The target is a sulfatase-modifying factor enzyme-like domain-containing protein from Cytophagia.

Target sequence: MKAIALWFFALAPMFFAGDSKECAPCNKQDTQYLCASNTLPVNSRLCIDITEVPAYVYKDYLASLAQKHGRESVEFKNAEPNYSLWAEVFAGYSEEELKEKFIASDELALMPIMGISYEQAKNFAAWRTETMHAYLNEMSKSDRAAFPKKFKFRLPTENEWARIRFLIQDKRMLKQLEKIAKTNESSFKLSKSDLLKDNPKIKPVYFEAAEDIGFYNVFGNVAEMTSTEGVAMGGSWKVPNSTKAFTQSFSYEGASAAVGIRMIFEIIE

Starting nanobody, numbered sequentially rather than by an antibody scheme: QLQLVESGGGLVQAGGSMRLSCAASRNISKDEVGWHRQAPGKQRELVAKIVGDWIKYADSVKGRFTISRDNTKNTVYLQMNSLKVEDTAVYYCAAGRVLLGPYYWGQGTQVTVSS

Predicted structure:
């Protein structure tokens, strides 16, 4: 597994997670701050998610809105996914059944979030930013100093998304990624739900056969929104698997069961 | 805010078994929790991860290692069976709220498998 290796590569010189006083070499390189969890650096100011955003993280966002505003609030209702679109992936289930499985169980927890709009994705990014800030404020001053003073999560541009290819450093990794995209076997212990077993058009966000790839589901699964409304990258379960998916954009309108998100952590200061 | 302390490492003969523990300073039931290892001269690699009811194993340990969690004790375990010399490494526990904050790492515990 290379996900931790790429994380460690960005922080490798003389850095120890529990020793913030000794992170002086971090300040002398292009990447002087730690990235957010589940992200890897693309350059000195940007880190990108190693997975598509899992459904359970979006469920936490909905729970936060329910706690703050109530489940009948405009804020909560405006954030709900379009559950009717999930029927394209999970044949034989009604919208209400799929909503119930999402809300009341962990059956869909590690599936990519899908069926959300561009505006819903932007609002989620803002919440993710606020939430990380809250976690960092609970840290000691020395531990907090390893992270940027200002940052935000946002949708990547097409070019930023495409930089994942440069993080895949040799042809062997690209061939492994293509093989994984074609196989229906997973190294994860799947959910207890028969939904995944019977008709798995999409895979869990950690679906990868090879441990030496730093990123998951770059190729296929759900397409991933960019900062341009209506434009997504990476291909989806609806399109043939090919290496062209790294460079070919896709159009979508509103929300789609074939479109999810993978975000940028932008270091501002 | 989250401290992780590994224990249970040591010397074991090939074919033997060992159980590692990771004690957390707070409830980690909603955290991604994983075991990683680093062999001499190699990069740190994921061994096993648990998120909710979902469990992932590295291909090299699948069928031999079992990750489990006891939320009442804020502890995650790694049961390692049929140990091989290749499993020799420092084993680290890591946890964090997936996508929502930093990862926290333990100090590591040495596992040495002799032939």

All structures and substitution effects described here are computed predictions, not measurements.

## Trial 1: Positions 29, 54 and 56

With Ser29→Gly, Trp54→Asp and Lys56→Asp in the binder, interaction with the target is predicted to be disfavoured. In the starting design, Ser29 makes no steady contact, but CDR2 residue Trp54 lies against a largely nonpolar target patch including Leu110, Phe188, Leu190 and Pro204, and Lys56 also meets Phe188. Carboxylates probably suit this patch poorly, although the variant cannot be placed reliably on the target. The starting design remains the baseline.

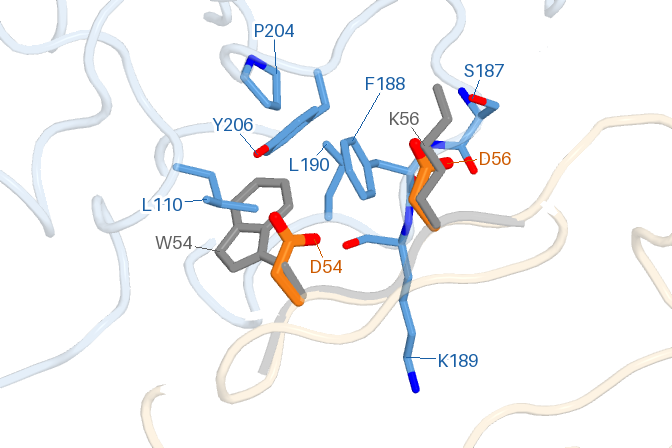
Trp54→Asp and Lys56→Asp laid onto the earlier pose near target Leu110, Phe188 and Pro204, with old side chains gray, new ones orange and target residues blue. Each close-up shows one of several predicted models, with close polar atoms joined by dashes; the text counts only contacts that most of the models share.

## Trial 2: Positions 51, 58 and 101

Consider Val51→Glu, Ala58→Phe and Gly101→Ala, which together worsen predicted binding. In the baseline, Val51 rests on target Tyr56, Ala58 grazes target Glu211, and Gly101 in CDR3 hydrogen-bonds backbone to backbone with target Ser37. No dependable pose emerges for the variant. A charge at a nonpolar contact or a methyl group beside a close backbone pairing could each be responsible.

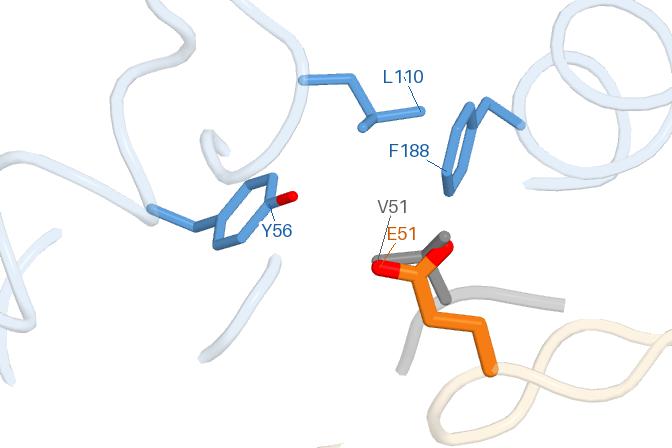
Val51→Glu with target Tyr56, Leu110 and Phe188.

## Trial 3: Positions 32, 101 and 102

Relative to the baseline, Glu32→Asn, Gly101→His and Pro102→Ile seem to disfavour formation of the modelled complex. Glu32 originally hydrogen-bonds to target Tyr206, while Pro102 sits among target Tyr135, Leu136, Met139 and Phe147. Glycine and proline have unusual backbone preferences, so replacing both may distort CDR3, but the variant's placement is too uncertain to tell.

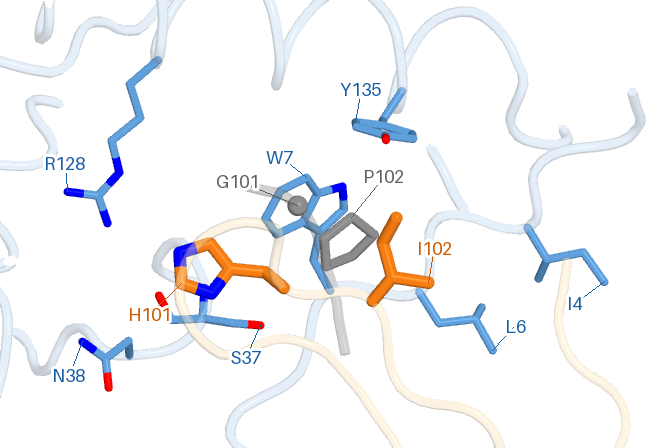
Gly101→His and Pro102→Ile with target Ser37, Asn38, Arg128 and Tyr135.

## Trial 4: Positions 54, 99 and 101

The binder is modified through Trp54→Tyr, Leu99→Pro and Gly101→Val, and its predicted affinity falls. Baseline Leu99 contacts target Val53, Pro54 and Val57, and its backbone hydrogen-bonds to target Arg128. The new contacts are again unresolved. Proline and branched valine may restrict a loop that binds through its backbone, and the smaller ring at position 54 may also cost contact.

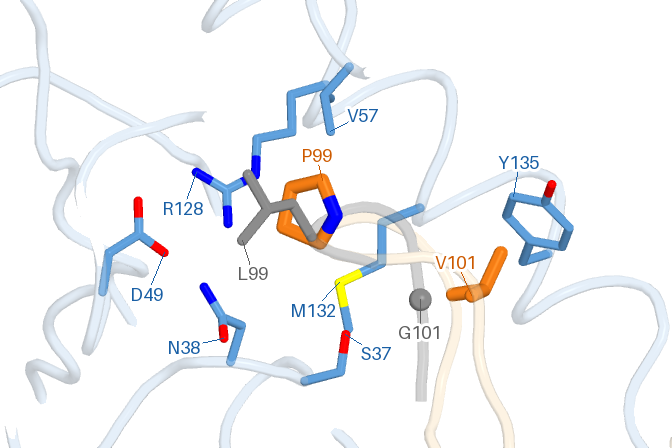
Leu99→Pro and Gly101→Val laid onto the earlier pose near target Ser37, Val57 and Arg128.

## Trial 5: Position 98

Under Val98→Leu, interaction with the target is predicted to be strongly favoured. Valine lies against target Tyr56, whereas the longer leucine reaches target Pro54 and Val57. The binder shifts, bringing its Lys49 to target Phe188 and its Asp53 to target Asp106 and Glu107, while its Asp59 leaves the like-charged target Glu211. Better nonpolar fit and relief of repulsion may both contribute. This variant becomes the baseline.

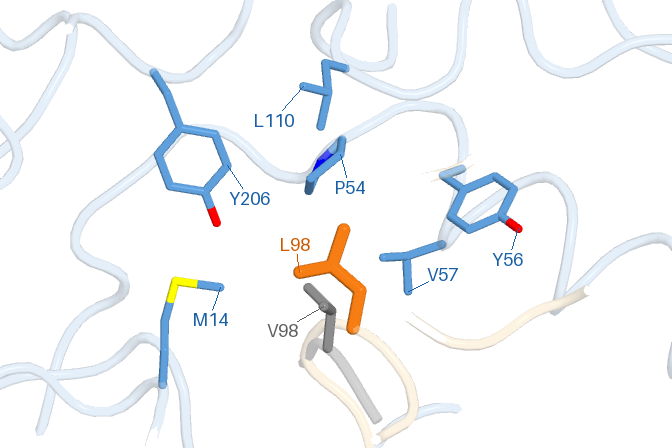
Val98→Leu with target Pro54, Tyr56 and Val57.

## Trial 6: Position 56

Consider Lys56→Tyr, which tends to leave predicted binding alone. Both side chains rest against target Ser187 and Phe188, and the tyrosine adds a hydrogen bond to target Glu208. The pose also moves, parting binder Ile55 from target Ser191, so gains and losses may cancel. The baseline keeps its lysine.

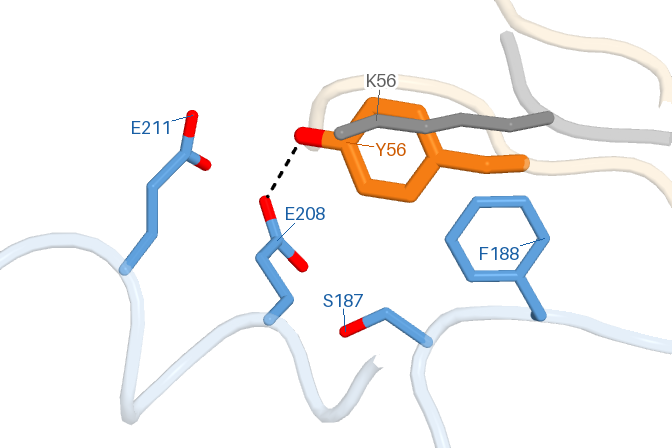
Lys56→Tyr with target Ser187, Phe188 and Glu208.

## Trial 7: Positions 30, 52 and 99

Relative to the baseline, Lys30→Asp, Gly52→Ile and Leu99→Gly are predicted to favour complex formation. Positions 30 and 52 previously only brush the target. In the shifted pose, Asp30 hydrogen-bonds to target Tyr56, despite the nearby negative charge of target Asp60, and Ile52 covers target Tyr56, Ala109 and Leu110. Gly99 gives up leucine's nonpolar contacts, but its backbone keeps the bond to target Arg128 and adds one to Ser37. Binder Trp54 now lies against target Tyr206 and Tyr216.

Adding bulk in CDR2 while removing it from CDR3 may seat the binder better, though no single substitution can be credited. All three join Leu98 in the baseline.

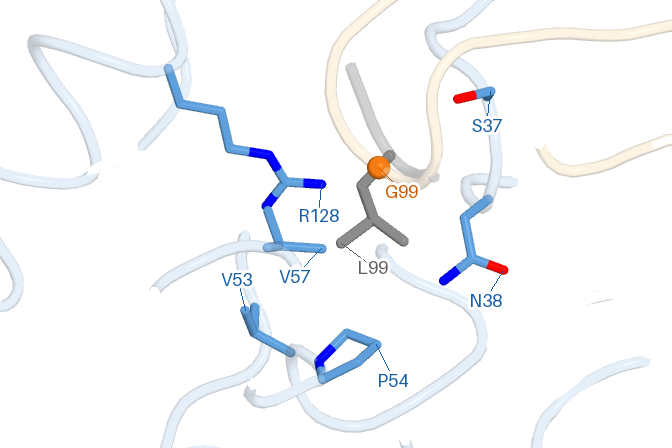
Leu99→Gly with target Ser37, Pro54, Val57 and Arg128.

## Trial 8: Position 54

The binder is modified through Trp54→Arg, and its predicted affinity falls sharply. The indole's contacts with target Tyr206 and Tyr216 give way to an arginine contact with target Phe188. As the binder moves, its Asp30 also loses target Tyr56. A broad, uncharged ring appears to suit the tyrosines far better than a flexible cation, and Trp54 stays.

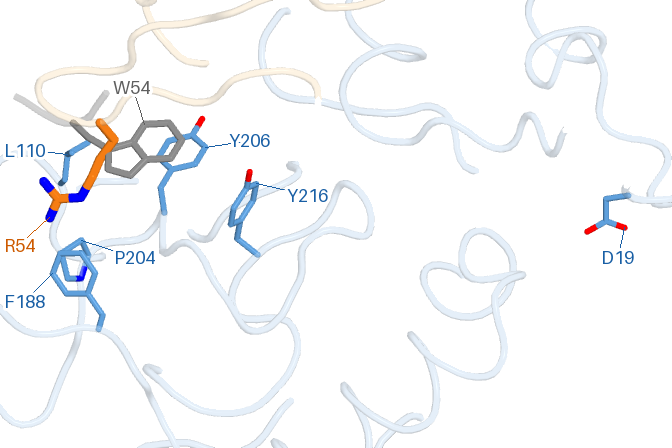
Trp54→Arg with target Phe188, Tyr206 and Tyr216.

## Trial 9: Positions 30, 52 and 99

With Asp30→Ser, Ile52→Tyr and Gly99→Leu, interaction is expected to be disfavoured. Ser30 lacks the hydrogen bond to target Tyr56. Tyr52 keeps isoleucine's partners and adds target Asp106, and Leu99 recovers its earlier contacts. Yet the pose changes, taking binder Leu98 off target Val57 and breaking the backbone pairing of Gly101 with target Ser37. The added bulk may displace contacts worth more than those it makes.

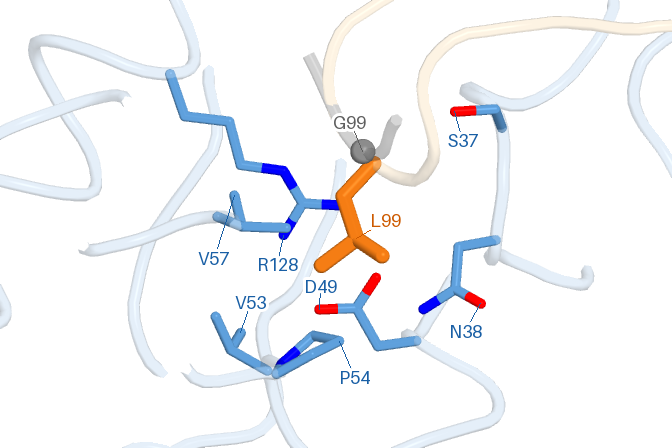
Gly99→Leu with target Ser37, Val53, Val57 and Arg128.

## Trial 10: Positions 30, 102 and 103

Consider Asp30→Gly, Pro102→Asp and Tyr103→Phe, which greatly worsen predicted binding. Pro102 occupies the target's hydrophobic patch of Met132, Tyr135, Leu136, Met139 and Phe147. Asp102 leaves it, plausibly because burying a carboxylate is costly, and residue 103 moves from target Ser37 to cover only part of it. Gly30 also loses the hydrogen bond to target Tyr56, so the penalty may have several sources.

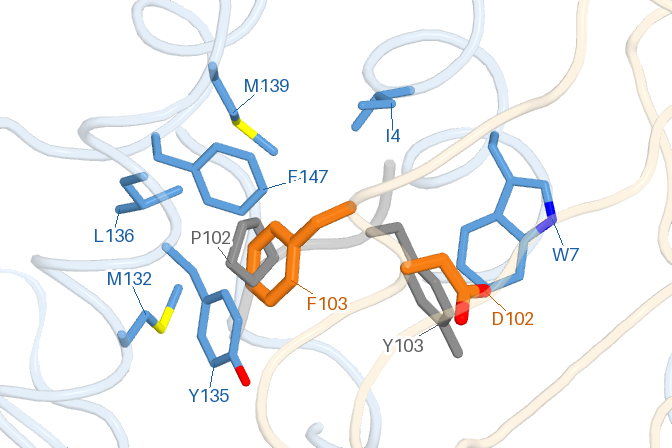
Pro102→Asp and Tyr103→Phe with target Tyr135, Leu136, Met139 and Phe147.

## Trial 11: Positions 32, 51 and 54

Against the baseline, Glu32→Gln, Val51→Phe and Trp54→Met seem to disfavour the modelled complex. Gln32 gains a hydrogen bond to target Tyr206, and Met54 keeps Tyr206 but trades target Tyr216 for Leu110 and Phe188. Residue 51 turns from target Tyr206 to Tyr56 and Leu110, while binder Ile52 loses its contact with that Tyr56 and Asp30 its hydrogen bond. The phenyl ring may be competing for surface that is already well covered.

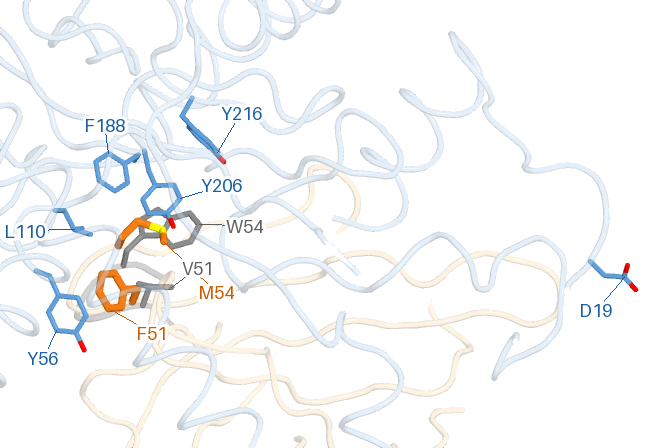
Val51→Phe and Trp54→Met with target Tyr56, Leu110, Tyr206 and Tyr216.

## Trial 12: Positions 26, 51 and 97

The binder receives Arg26→Lys, Val51→Ala and Arg97→Gln, and its computed affinity falls. Lys26 gains a salt bridge to target Glu138, and Ala51 still touches target Tyr206. Gln97 preserves hydrogen bonds to target Ser37 and Tyr135, but offers only a neutral hydrogen bond where arginine forms a salt bridge with target Asp60. Losing that charge pair is a plausible cause, although it is not tested alone.

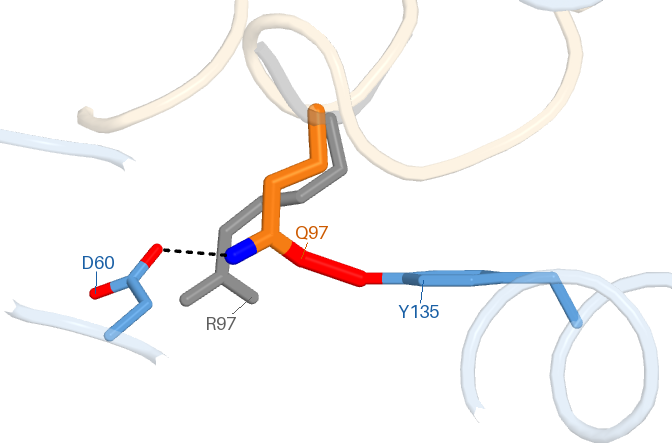
Arg97→Gln with target Asp60 and Tyr135.

## Trial 13: Position 49

Under Lys49→Glu, interaction with the target is predicted to be strongly disfavoured. Lys49 has no steady target partner in this baseline, and glutamate only skims target Tyr206, so direct contacts do not explain the result. The charge reversal may act indirectly: the pose shifts, separating binder Asp30 from target Tyr56 and binder Trp54 from target Tyr216.

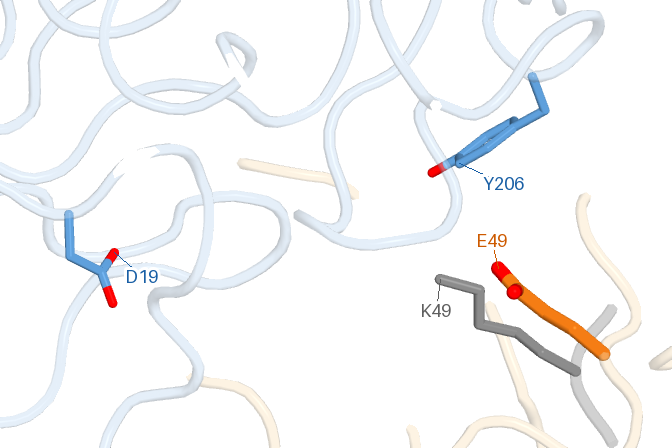
Lys49→Glu with target Asp19 and Tyr206.

## Trial 14: Position 100

Consider Leu100→Met, which leaves predicted binding about the same. Either side chain fits against target Val57, Asp60, Trp127 and Thr131, suggesting that the site accepts nonpolar groups of similar size. The hydrogen bond from binder Arg97 to target Tyr135 disappears at no evident cost. Leucine is retained.

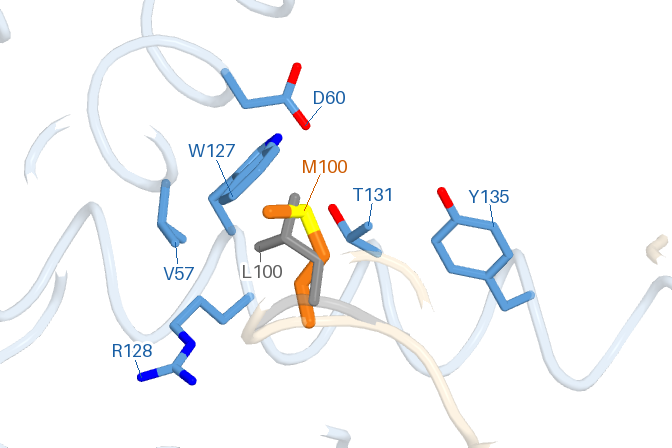
Leu100→Met with target Val57, Asp60, Trp127 and Thr131.

## Trial 15: Position 103

Relative to the baseline, Tyr103→Ser is predicted to disfavour complex formation. Tyrosine leans on target Ser37, which serine scarcely reaches. Farther away, binder Asp30 loses target Tyr56, and binder Leu98 slips from target Val57 to Pro54. The large side chain may therefore help to position the loops.

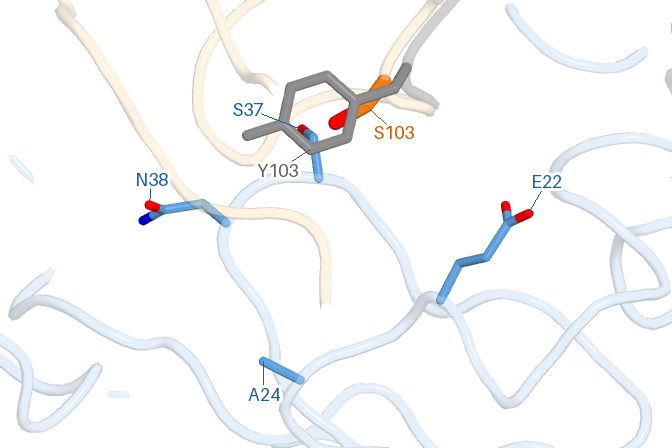
Tyr103→Ser with target Ala24, Ser37 and Asn38.

## Trial 16: Position 53

The binder is modified through Asp53→Ser, and its predicted affinity holds steady. Aspartate's hydrogen bond to target Ser191 is replaced by a glancing contact with target Leu110. That bond seems to contribute little, perhaps because water serves both partners equally well. The baseline is unchanged.

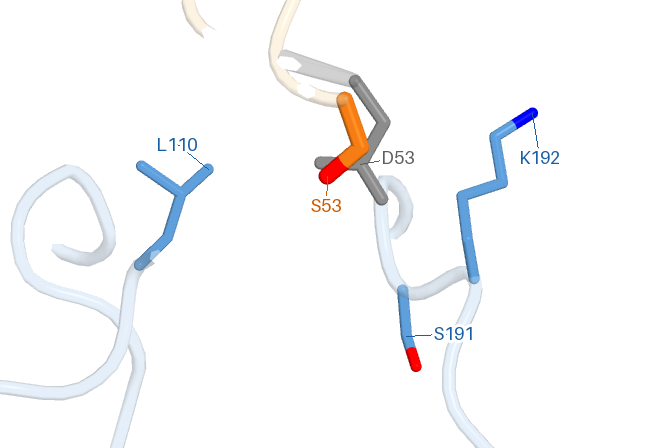
Asp53→Ser with target Leu110, Ser191 and Lys192.

## Trial 17: Positions 54, 97 and 98

With Trp54→Met, Arg97→Phe and Leu98→Ser, interaction is expected to be disfavoured. Met54 again loses target Tyr216. Phe97 keeps the backbone bond to target Ser37 and the contact with Tyr135, but cannot form a salt bridge with Asp60, and small, polar Ser98 hardly meets target Val57. The pose shifts, and any of these losses could contribute.

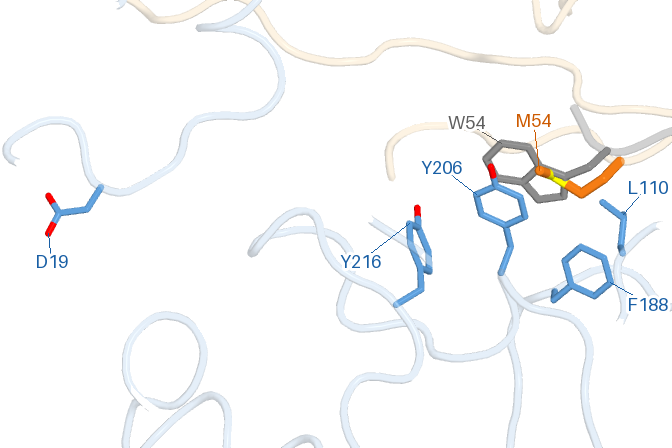
Trp54→Met with target Leu110, Phe188, Tyr206 and Tyr216.

## What the predictions favour

The best design is that of trial 7, which carries Lys30→Asp, Gly52→Ile, Val98→Leu and Leu99→Gly. It is predicted to bind far better than the starting nanobody, and its interface is modelled with confidence.

Final sequence: QLQLVESGGGLVQAGGSMRLSCAASRNISDDEVGWHRQAPGKQRELVAKIVIDWIKYADSVKGRFTISRDNTKNTVYLQMNSLKVEDTAVYYCAAGRLGLGPYYWGQGTQVTVSS

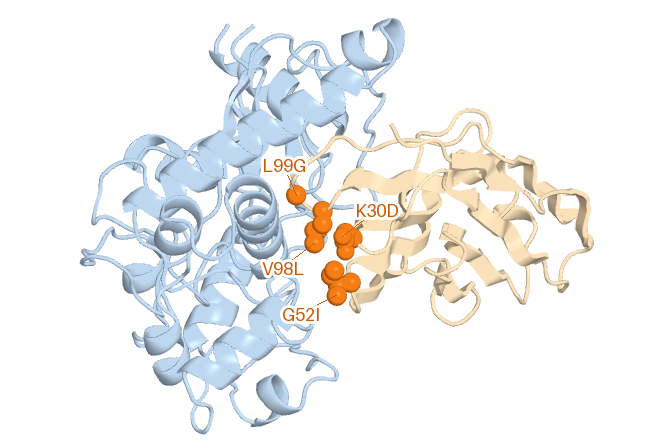
The final complex, with the target pale blue, the binder pale orange and side chains that differ from the start shown as orange spheres.

The predictions favour a CDR3 that combines nonpolar packing with close backbone hydrogen bonding. The clearest gain is leucine at 98, against target Val57. Position 100 accepts leucine or methionine, and 103 does better with tyrosine than serine. Combined substitutions suggest, less firmly, arginine at 97 for target Asp60, glycines at 99 and 101 beside target Ser37, and proline at 102 on the hydrophobic patch around target Leu136.

In the other loops, the favoured binder sets Trp54 against target Tyr206 and Tyr216, and engages target Tyr56 with a hydrogen-bonding Asp30 and a nonpolar Ile52. Serine at binder position 53 and tyrosine at 56 make little difference.

The substitutions most clearly to avoid are Trp54→Arg and Lys49→Glu, the latter at a position with no steady target contact. Side chains at 101, charge at 102 and aromatic bulk at 51 or 52 also appear only in poorer designs, though always alongside other changes.